Side-chain edits in a nanobody designed against a Simiduia SCP-2 protein

The target was an SCP-2 sterol transfer family protein from Simiduia.

Target sequence: MSLTFTQLQQRFEAGFLPEKAAGLDSLFQYVVPDGSNFFMRVAGGALDLSAGDAVDPADLIITLEWHTLEQLLAGELSSMQAFMFGHIKVQGSLSLASRLIELFSTDAQH

Starting nanobody, numbered sequentially rather than by an antibody scheme: EVQLVESGGGVVQPGRSLRLSCAASGFNVSKELMHWVRQAPGKGLEWIGNILPDGKAQYNPSLKSLVTISRDDSTNTLYLQMNSLRAEDTAIYYCARNAVDDDGRINEFYPDSWGKGTLVTVSS

Structure prediction before any mutation:
């Protein structure tokens, strides 16, 4: 709730694992019904957040409430627990959804 | 009609290994996202791991060193290998499915099919 967009970018970057982003050039749309939407581009081993909705079609759409996002960023809720038990909705490429989990240190996978 | 039937549960001593099976019918396990989930007495559901259509497995980081998920496409069966079992691994173990469309996409909040579970009791 209290995070600025700049702070949100910083939180995403702090957890981001560039070595897991090899070959990605993908667009992730975050839909936050009780907050503000934003989207993430992962390309060239880096991520960038932008406010609002992407003009280009997203490869993956993630829908969650703000509190759930805060728990994920704090490492208090794993992404797969959130997905499995209805805390987030994920629509799009399964392959990309699987890689999204690997991109951040709190959910590191093989 | 989709069905998932877990088996292989029972009483086992701490430190031992156990392999659980999930026999699937009504769909091919090789084409869907398959999960193992457990629920310890008095606790909530805990995701153990999944296996994707391409055979890649992902695991709960807290369990990664103790478990292996595999499947046998010829028998349409999902497996969970558990090693070095501890008392806290006592739980009902479920297999679960997310349908994946022909384009490799999902559109679900949670698994659409669950088994009834198999009880594992780790006790001396």
């Amino acid at each position: 709730m209290s995070l600025t967009f700049t702070q949100l970018q910083q939180r995403f970057e702090a957890g981001f694992l560039p070595e897991k982003a090899a070959g990605l050039d993908s667009l992730f749309q975050y839909v936050v019904p009780d907050g503000s939407n934003f989207f993430m581009r992962v390309a060239g081993g880096a991520l960038d957040l932008s406010a609002g909705d992407a003009v280009d079609p997203a490869d993956l759409i993630i829908t969650l409430e703000w509190h759930t996002l805060e728990q994920l960023l704090a490492g208090e809720l794993s992404s797969m627990q959130a997905f499995m038990f209805g805390h987030i909705k994920v629509q799009g490429s399964l392959s990309l959804a699987s890689r999204l989990i690997e991109l951040f240190s709190t959910d590191a996978q093989h | 009609e989709v069905q998932l039937v877990e088996s292989g549960g029972g009483v086992v001593q701490p430190g031992r290994s156990l392999r659980l099976s999930c026999a699937a019918s009504g769909f091919n396990v090789s084409k869907e996202l398959m999960h193992w989930v457990r629920q310890a007495p008095g606790k909530g559901l805990e995701w153990i791991g999944n296996i994707l259509p391409d055979g890649k497995a992902q695991y709960n980081p807290s369990l990664k060193s103790l478990v292996t998920i595999s499947r046998d496409d010829s028998t349409n069966t999902l497996y969970l290998q558990m090693n070095s079992l501890r008392a806290e691994d006592t739980a009902i173990y479920y297999c679960a499915r997310n349908a994946v469309d022909d384009d490799g996409r999902i559109n679900e909040f949670y698994p659409d099919s669950w088994g009834k579970g198999t009880l594992v009791t780790v006790s001396s």

All structures and binding outcomes described here were predicted by computation, and none was measured.

Step 1. Relative to the starting design, p.Leu33Ile in CDR1 made the nanobody a far poorer predicted binder. Leu33 had rested against target Leu94, whereas the variant could not be placed on the target with confidence. Isoleucine is similarly hydrophobic but branches closer to the backbone, so shape probably mattered here. The starting sequence remained the working design.

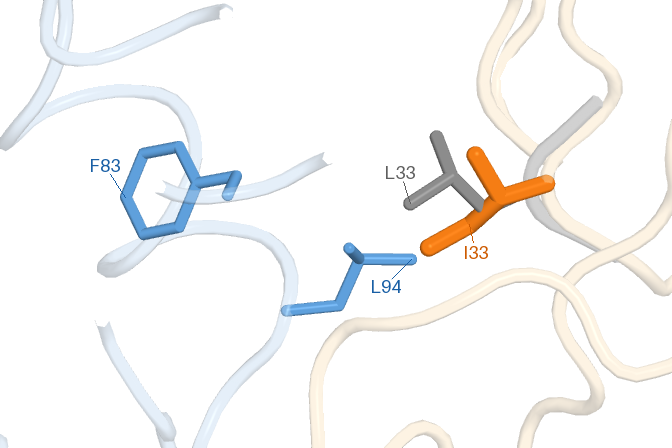
The p.Leu33Ile edit beside target Phe83 and Leu94, with the old side chain in gray, the new one in orange and target residues in blue. These views use one predicted model apiece and draw its polar contacts as dashes; the text goes by what most predictions agree on, which may be fewer bonds.

Step 2. Introducing p.Asn98Phe at the base of CDR3 brought a steep decline in predicted binding. Asn98 had made no consistent contact with the target, and the variant yielded no reliable complex, so the contacts offered no explanation. A bulky ring may have disturbed the way the loop folded. The edit was discarded.

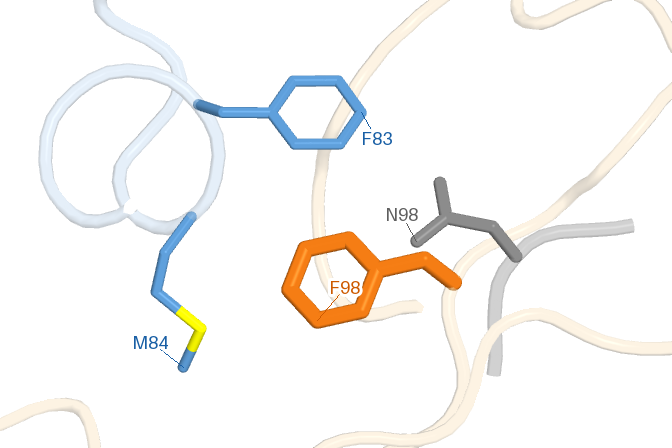
The p.Asn98Phe edit with target Phe83 and Met84.

Step 3. For p.Gln58Phe in CDR2 together with p.Tyr110Gly in CDR3, binding was expected to rise sharply. Gln58 had touched and hydrogen-bonded to target Ser98, while Phe58 spread across target Met80, Ser98, Ile101 and Gln109, a partly hydrophobic surface suited to an aromatic ring. Tyr110 had only grazed target Phe83, Met84 and Gly86, and Gly110 made no lasting contact. Better packing, reduced bulk or both may have contributed, and the pair entered the working design.

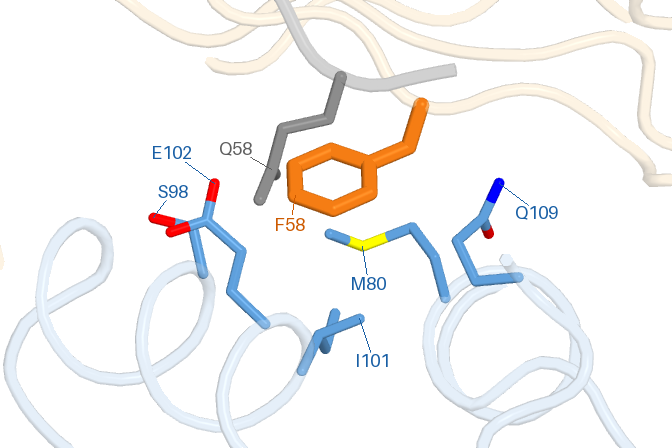
The p.Gln58Phe edit among target Met80, Ser98, Ile101, Glu102 and Gln109.

Step 4. Carrying p.Glu108Gly in CDR3, the nanobody was predicted to bind much like the working design. Glu108 had brushed target Phe83, Lys89 and Val90. In the variant, Gly108 formed a backbone hydrogen bond with target Val90, and Gly110 formed another with target Phe83. The added flexibility of glycine may have offset these bonds, and the edit was not kept.

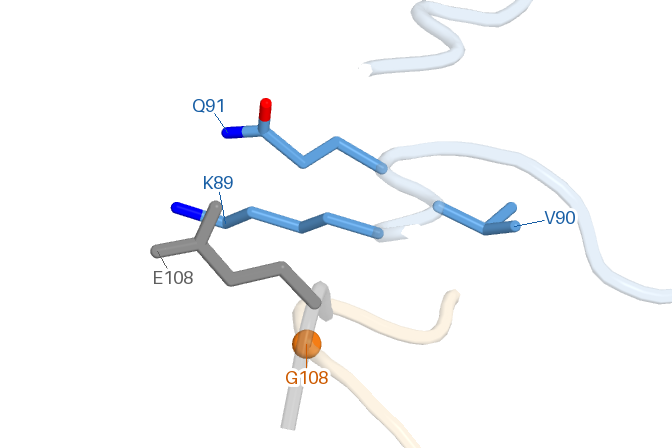
The p.Glu108Gly edit alongside target Lys89, Val90 and Gln91.

Step 5. Relative to the working design, p.Phe58Tyr and p.Tyr59Asn in CDR2 made a much poorer predicted binder. Tyr58 lay against target Ser98 and Glu102, without the contacts phenylalanine had made with target Met80, Ile101 and Gln109. Asn59 lost the backbone hydrogen bond from Tyr59 to target Gln109, and the salt bridge between binder Lys56 and target Glu102 also disappeared. The added hydroxyl may have suited the hydrophobic patch poorly, although neither edit was tested alone. Both were dropped.

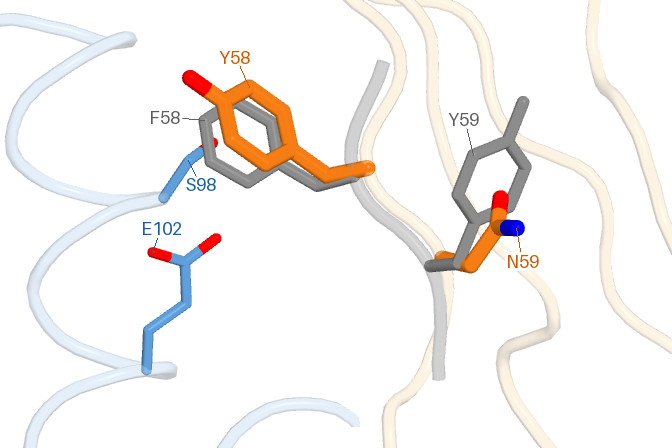
The p.Phe58Tyr and p.Tyr59Asn edits near target Ser98 and Glu102, with the old binder laid onto the new pose.

Step 6. Introducing p.Glu108Ala produced no real shift in predicted binding. Where glutamate had made only glancing contact, alanine leaned on target Phe83 and bonded through its backbone to target Val90. Binder Gly110 again paired with the backbone of target Phe83. Together with step 4, this suggested that the acidic side chain was dispensable. The working design was unchanged.

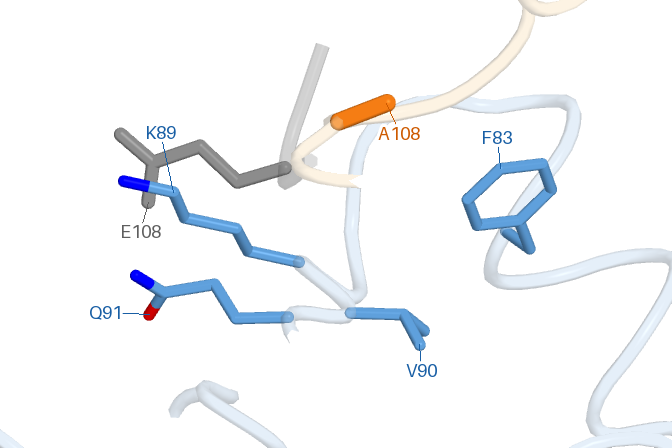
The p.Glu108Ala edit with target Phe83, Lys89, Val90 and Gln91.

Step 7. For p.Asn98Thr, the model expected binding to rise. In the working design Asn98 had come to touch target Phe83, whereas Thr98 had no persistent target contact. Elsewhere, binder Val37, Phe58 and Val100 gained contacts with target Phe85, Glu102 and Leu94, respectively, while binder Ile106 lost some packing. The benefit was therefore probably indirect, with a compact residue supporting the base of CDR3 in a way that phenylalanine had not. The edit was carried forward.

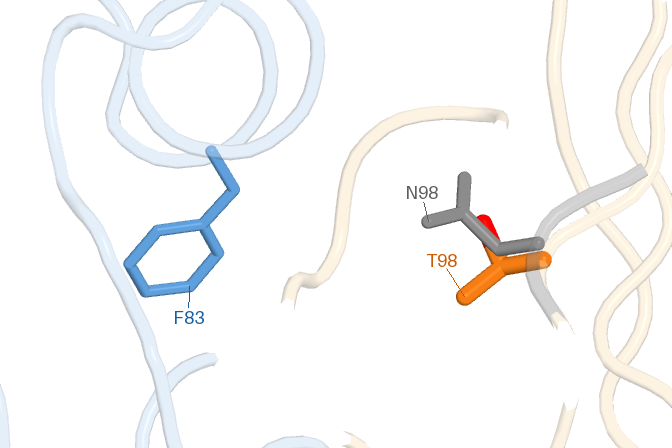
The p.Asn98Thr edit next to target Phe83.

Step 8. Carrying p.Leu33His, the nanobody was predicted to be a far weaker binder than the working design. Leucine had packed against target Leu94, and with histidine no dependable binding arrangement emerged. Since a polar ring and an isomer of leucine had both fared badly, the position appeared to need leucine's particular hydrophobic shape. Leu33 was retained.

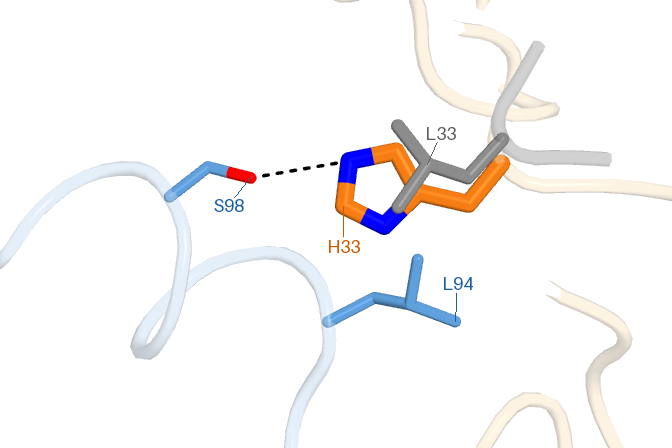
The p.Leu33His edit with target Leu94 and Ser98.

Step 9. Compared with the working design, p.Leu52Tyr in CDR2 and p.Phe109Ile in CDR3 gave a poorer predicted binder. Tyr52 kept leucine's contact with target Leu94 and added target Ser98. Phe109 had nestled among target Met80, Phe83, Met84, Leu94 and Ile101, but Ile109 lay on a different patch, at target Gly86, Ile88 and Lys89. The decline could not be assigned to either edit, and neither was kept.

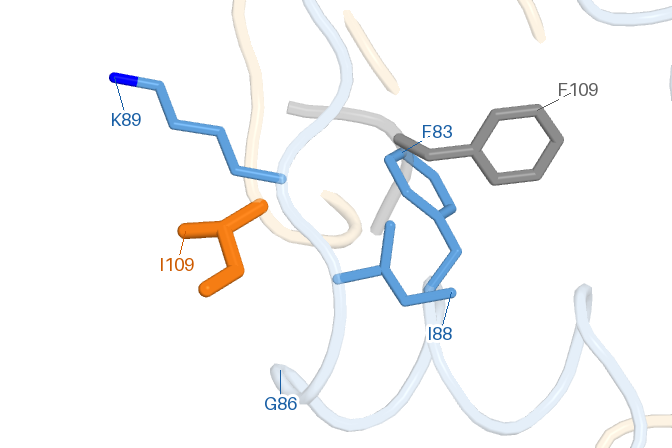
The p.Phe109Ile edit near target Phe83, Gly86, Ile88 and Lys89, with the old binder laid onto the new pose.

Step 10. Introducing p.Glu108Ala with p.Phe109Ser brought an improvement in predicted binding. Ala108 preserved the backbone bond to target Val90 that Glu108 had by then acquired, and added packing against target Phe83. Ser109 left phenylalanine's hydrophobic site for target Gly86 and Lys89, while binder Leu33 gained contact with target Phe83. A small polar residue plausibly suited this location beside a lysine. The neutral result of step 6 pointed toward serine or the combination, although it came from an earlier background. Both edits joined the working design.

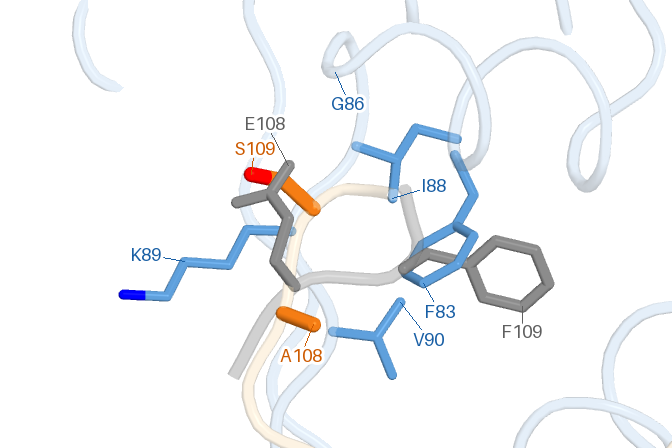
The p.Phe109Ser and p.Glu108Ala edits with target Phe83, Gly86, Ile88, Lys89 and Val90, the old binder being laid onto the new pose.

Step 11. For p.Ala57Leu in CDR2, binding was expected to hold. Neither alanine nor leucine engaged the target consistently, although the neighbouring Lys56 and Phe58 did. The extra hydrophobic surface apparently had nothing to pack against, and the edit was set aside.

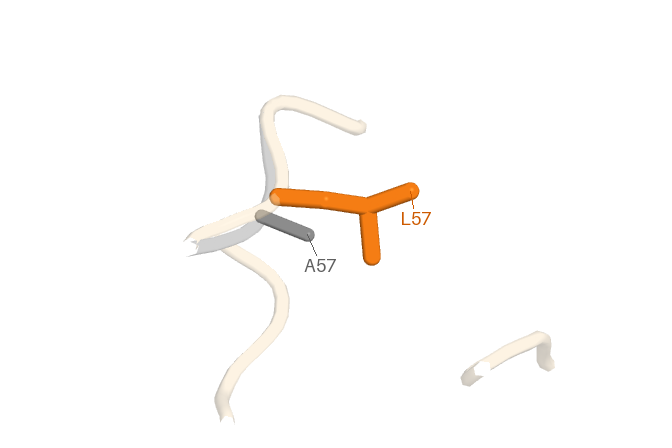
The p.Ala57Leu edit, with no target residue close enough to be drawn.

Step 12. Carrying p.Asn28Thr in CDR1 and p.Ala99Tyr in CDR3, the nanobody was predicted to be about equal to the working design. Neither position held a stable target contact before or after editing, and the rest of the interface was unchanged. Even a large ring seemed to be accommodated at position 99. Neither edit was adopted.

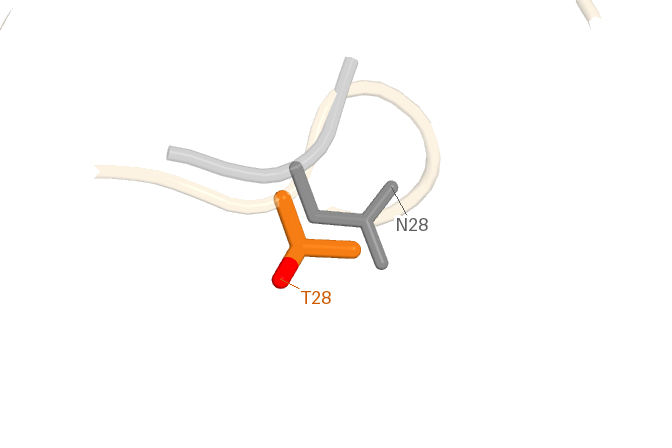
The p.Asn28Thr edit, with no target residue near enough to show.

Step 13. Relative to the working design, p.Ala57Leu combined with p.Ala99Tyr made an equivalent predicted binder. Both larger side chains, like the alanines they replaced, lacked a regular partner on the target. Binder Phe58 gained contact with target Glu102 and binder Trp47 lost contact with target Gln109, with no evident net effect. The working design kept both alanines.

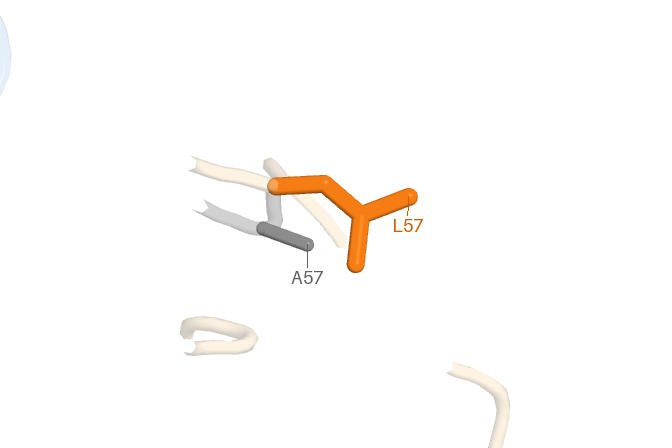
The p.Ala57Leu edit in this variant, with no target residue within drawing range.

Step 14. Introducing p.Gly110Ile and p.Pro111Leu in CDR3 led to a large decline in predicted binding. Gly110 had by now formed a backbone hydrogen bond with target Phe83, which Ile110 exchanged for faint contact with target Phe83, Met84 and Gly86. Leu111 met target Met84 as proline had, but binder Trp47, Phe58 and Tyr59 all lost hold of target Gln109. A branched side chain may have obstructed the backbone's approach, and removing proline may have loosened the loop. Both edits were rejected.

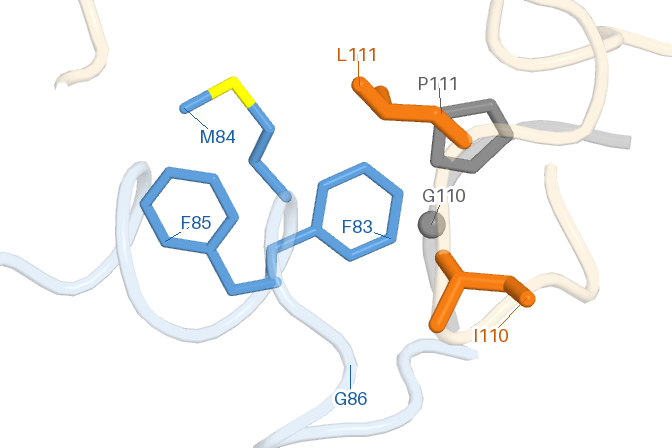
The p.Gly110Ile and p.Pro111Leu edits beside target Phe83, Met84, Phe85 and Gly86.

Step 15. For p.Asn50Leu in CDR2 with p.Ile106Glu in CDR3, the model expected binding to fall steeply. Position 50 only skimmed the target near Met80 with either residue. Ile106 had packed against target Phe83, Val90 and Leu94 and bonded to the backbone of target Gly92, whereas Glu106 retained only the Leu94 contact. Framework Trp47 also lost much of its packing. Placing a charge against hydrophobic residues was a likely cost, though a contribution from Leu50 could not be excluded. The pair was discarded.

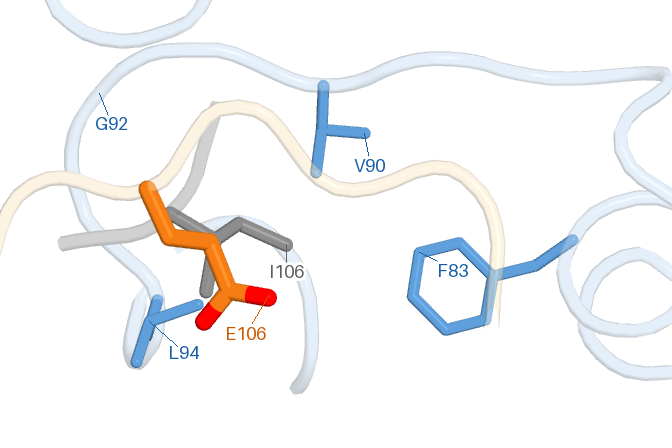
The p.Ile106Glu edit among target Phe83, Val90, Gly92 and Leu94.

Step 16. Carrying p.Gly110Val alone, the nanobody was predicted to be a weaker binder than the working design. The backbone bond to target Phe83 was lost, and valine made only marginal contact with the target from Phe83 to Gly86. Tyrosine and isoleucine had likewise lacked that bond, suggesting that the loop needed glycine's small size or backbone freedom to lie close to the target. Gly110 stayed.

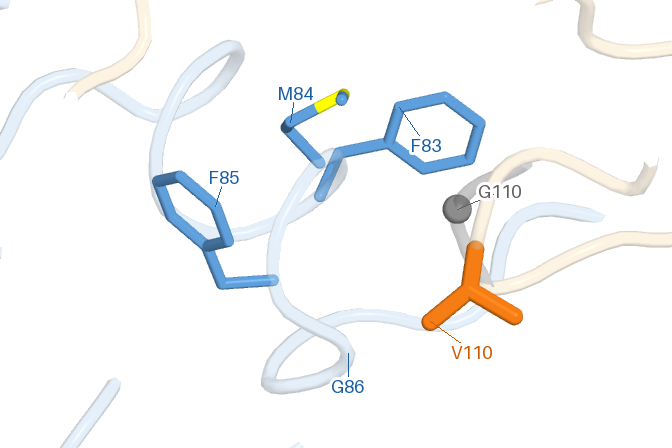
The p.Gly110Val edit with target Phe83, Met84, Phe85 and Gly86.

Step 17. Against the working design, p.Ile106Tyr and p.Ser109Trp made a far poorer predicted binder. Tyr106 kept all of isoleucine's partners, and Trp109 extended serine's contacts to target Thr63, His87 and Ile88. However, binder Leu33 parted from target Phe83 and Leu94, and binder Trp47 from target Phe85. One or both large rings may have shifted the nanobody off these hydrophobic anchors. Neither edit was retained.

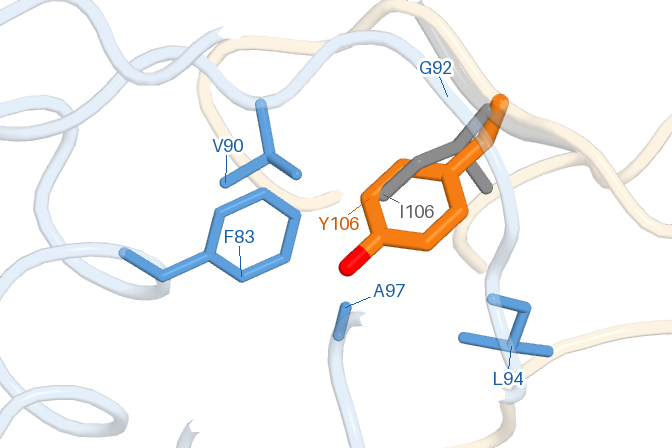
The p.Ile106Tyr edit near target Phe83, Val90, Gly92, Leu94 and Ala97.

Step 18. Introducing p.Ala99Tyr and p.Arg105Asp in CDR3 left predicted binding essentially unchanged. Position 99 again had no regular target contact. Asp105 lay against target Gly92, as arginine had, and added a hydrogen bond to the backbone of target Ser93. Tolerance of this reversal suggested that charge mattered little at position 105. The edits were not carried forward.

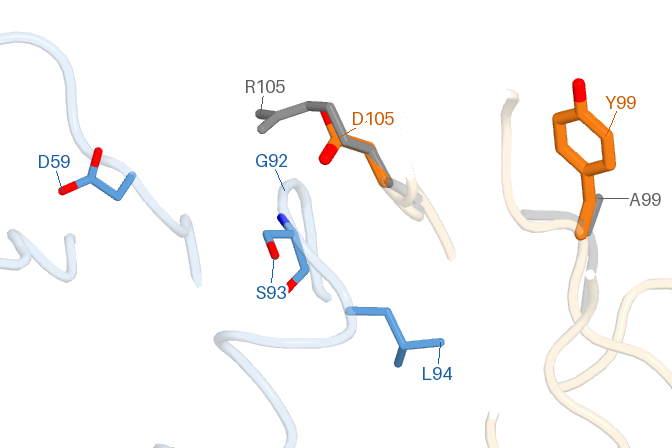
The p.Arg105Asp and p.Ala99Tyr edits with target Asp59, Gly92, Ser93 and Leu94.

The best design of the series was that of step 10, which carried p.Gln58Phe, p.Asn98Thr, p.Glu108Ala, p.Phe109Ser and p.Tyr110Gly. It was predicted to bind far better than the start, and its interface was modelled with confidence.

Final sequence: EVQLVESGGGVVQPGRSLRLSCAASGFNVSKELMHWVRQAPGKGLEWIGNILPDGKAFYNPSLKSLVTISRDDSTNTLYLQMNSLRAEDTAIYYCARTAVDDDGRINASGPDSWGKGTLVTVSS

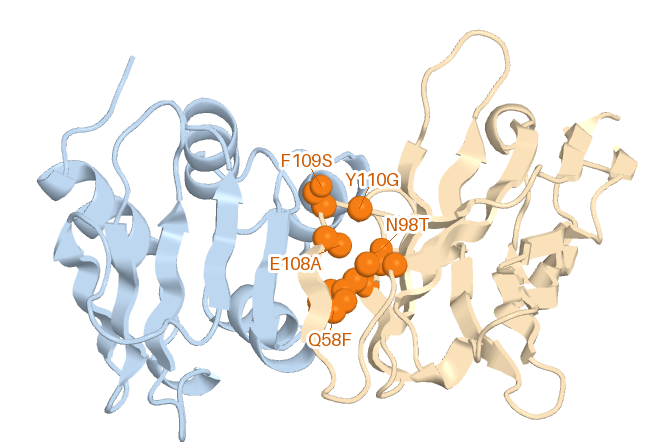
The whole final complex, with the target in pale blue, the binder in pale orange and the side chains that differ from the start as orange spheres.

Overall, the predictions favored a binder that covered the target's hydrophobic helical surface and ran its CDR3 backbone along the adjoining strand. On the helices, binder Leu33, Leu52 and Pro53 gathered around target Leu94, Phe58 reached target Met80 and Ile101, and framework Trp47 covered target Met84 and Phe85. Binder Lys56 added a salt bridge to target Glu102. In CDR3, Gly104, Ile106, Ala108 and Gly110 made backbone hydrogen bonds with target Leu94, Gly92, Val90 and Phe83, respectively.

The clearest predicted preferences in the binder were leucine at 33, a compact threonine at 98 and glycine at 110. Paired edits also supported, less directly, phenylalanine at 58, an aliphatic side chain at 106 and small residues at 108 and 109. Positions 28, 57, 99 and 105 tolerated the replacements tried without benefiting from them. The predictions argued against reshaping Leu33 or adding bulk at 98 or 110, and more tentatively against a hydroxyl on the ring at 58, a charge at 106, or large aromatics at 106 and 109.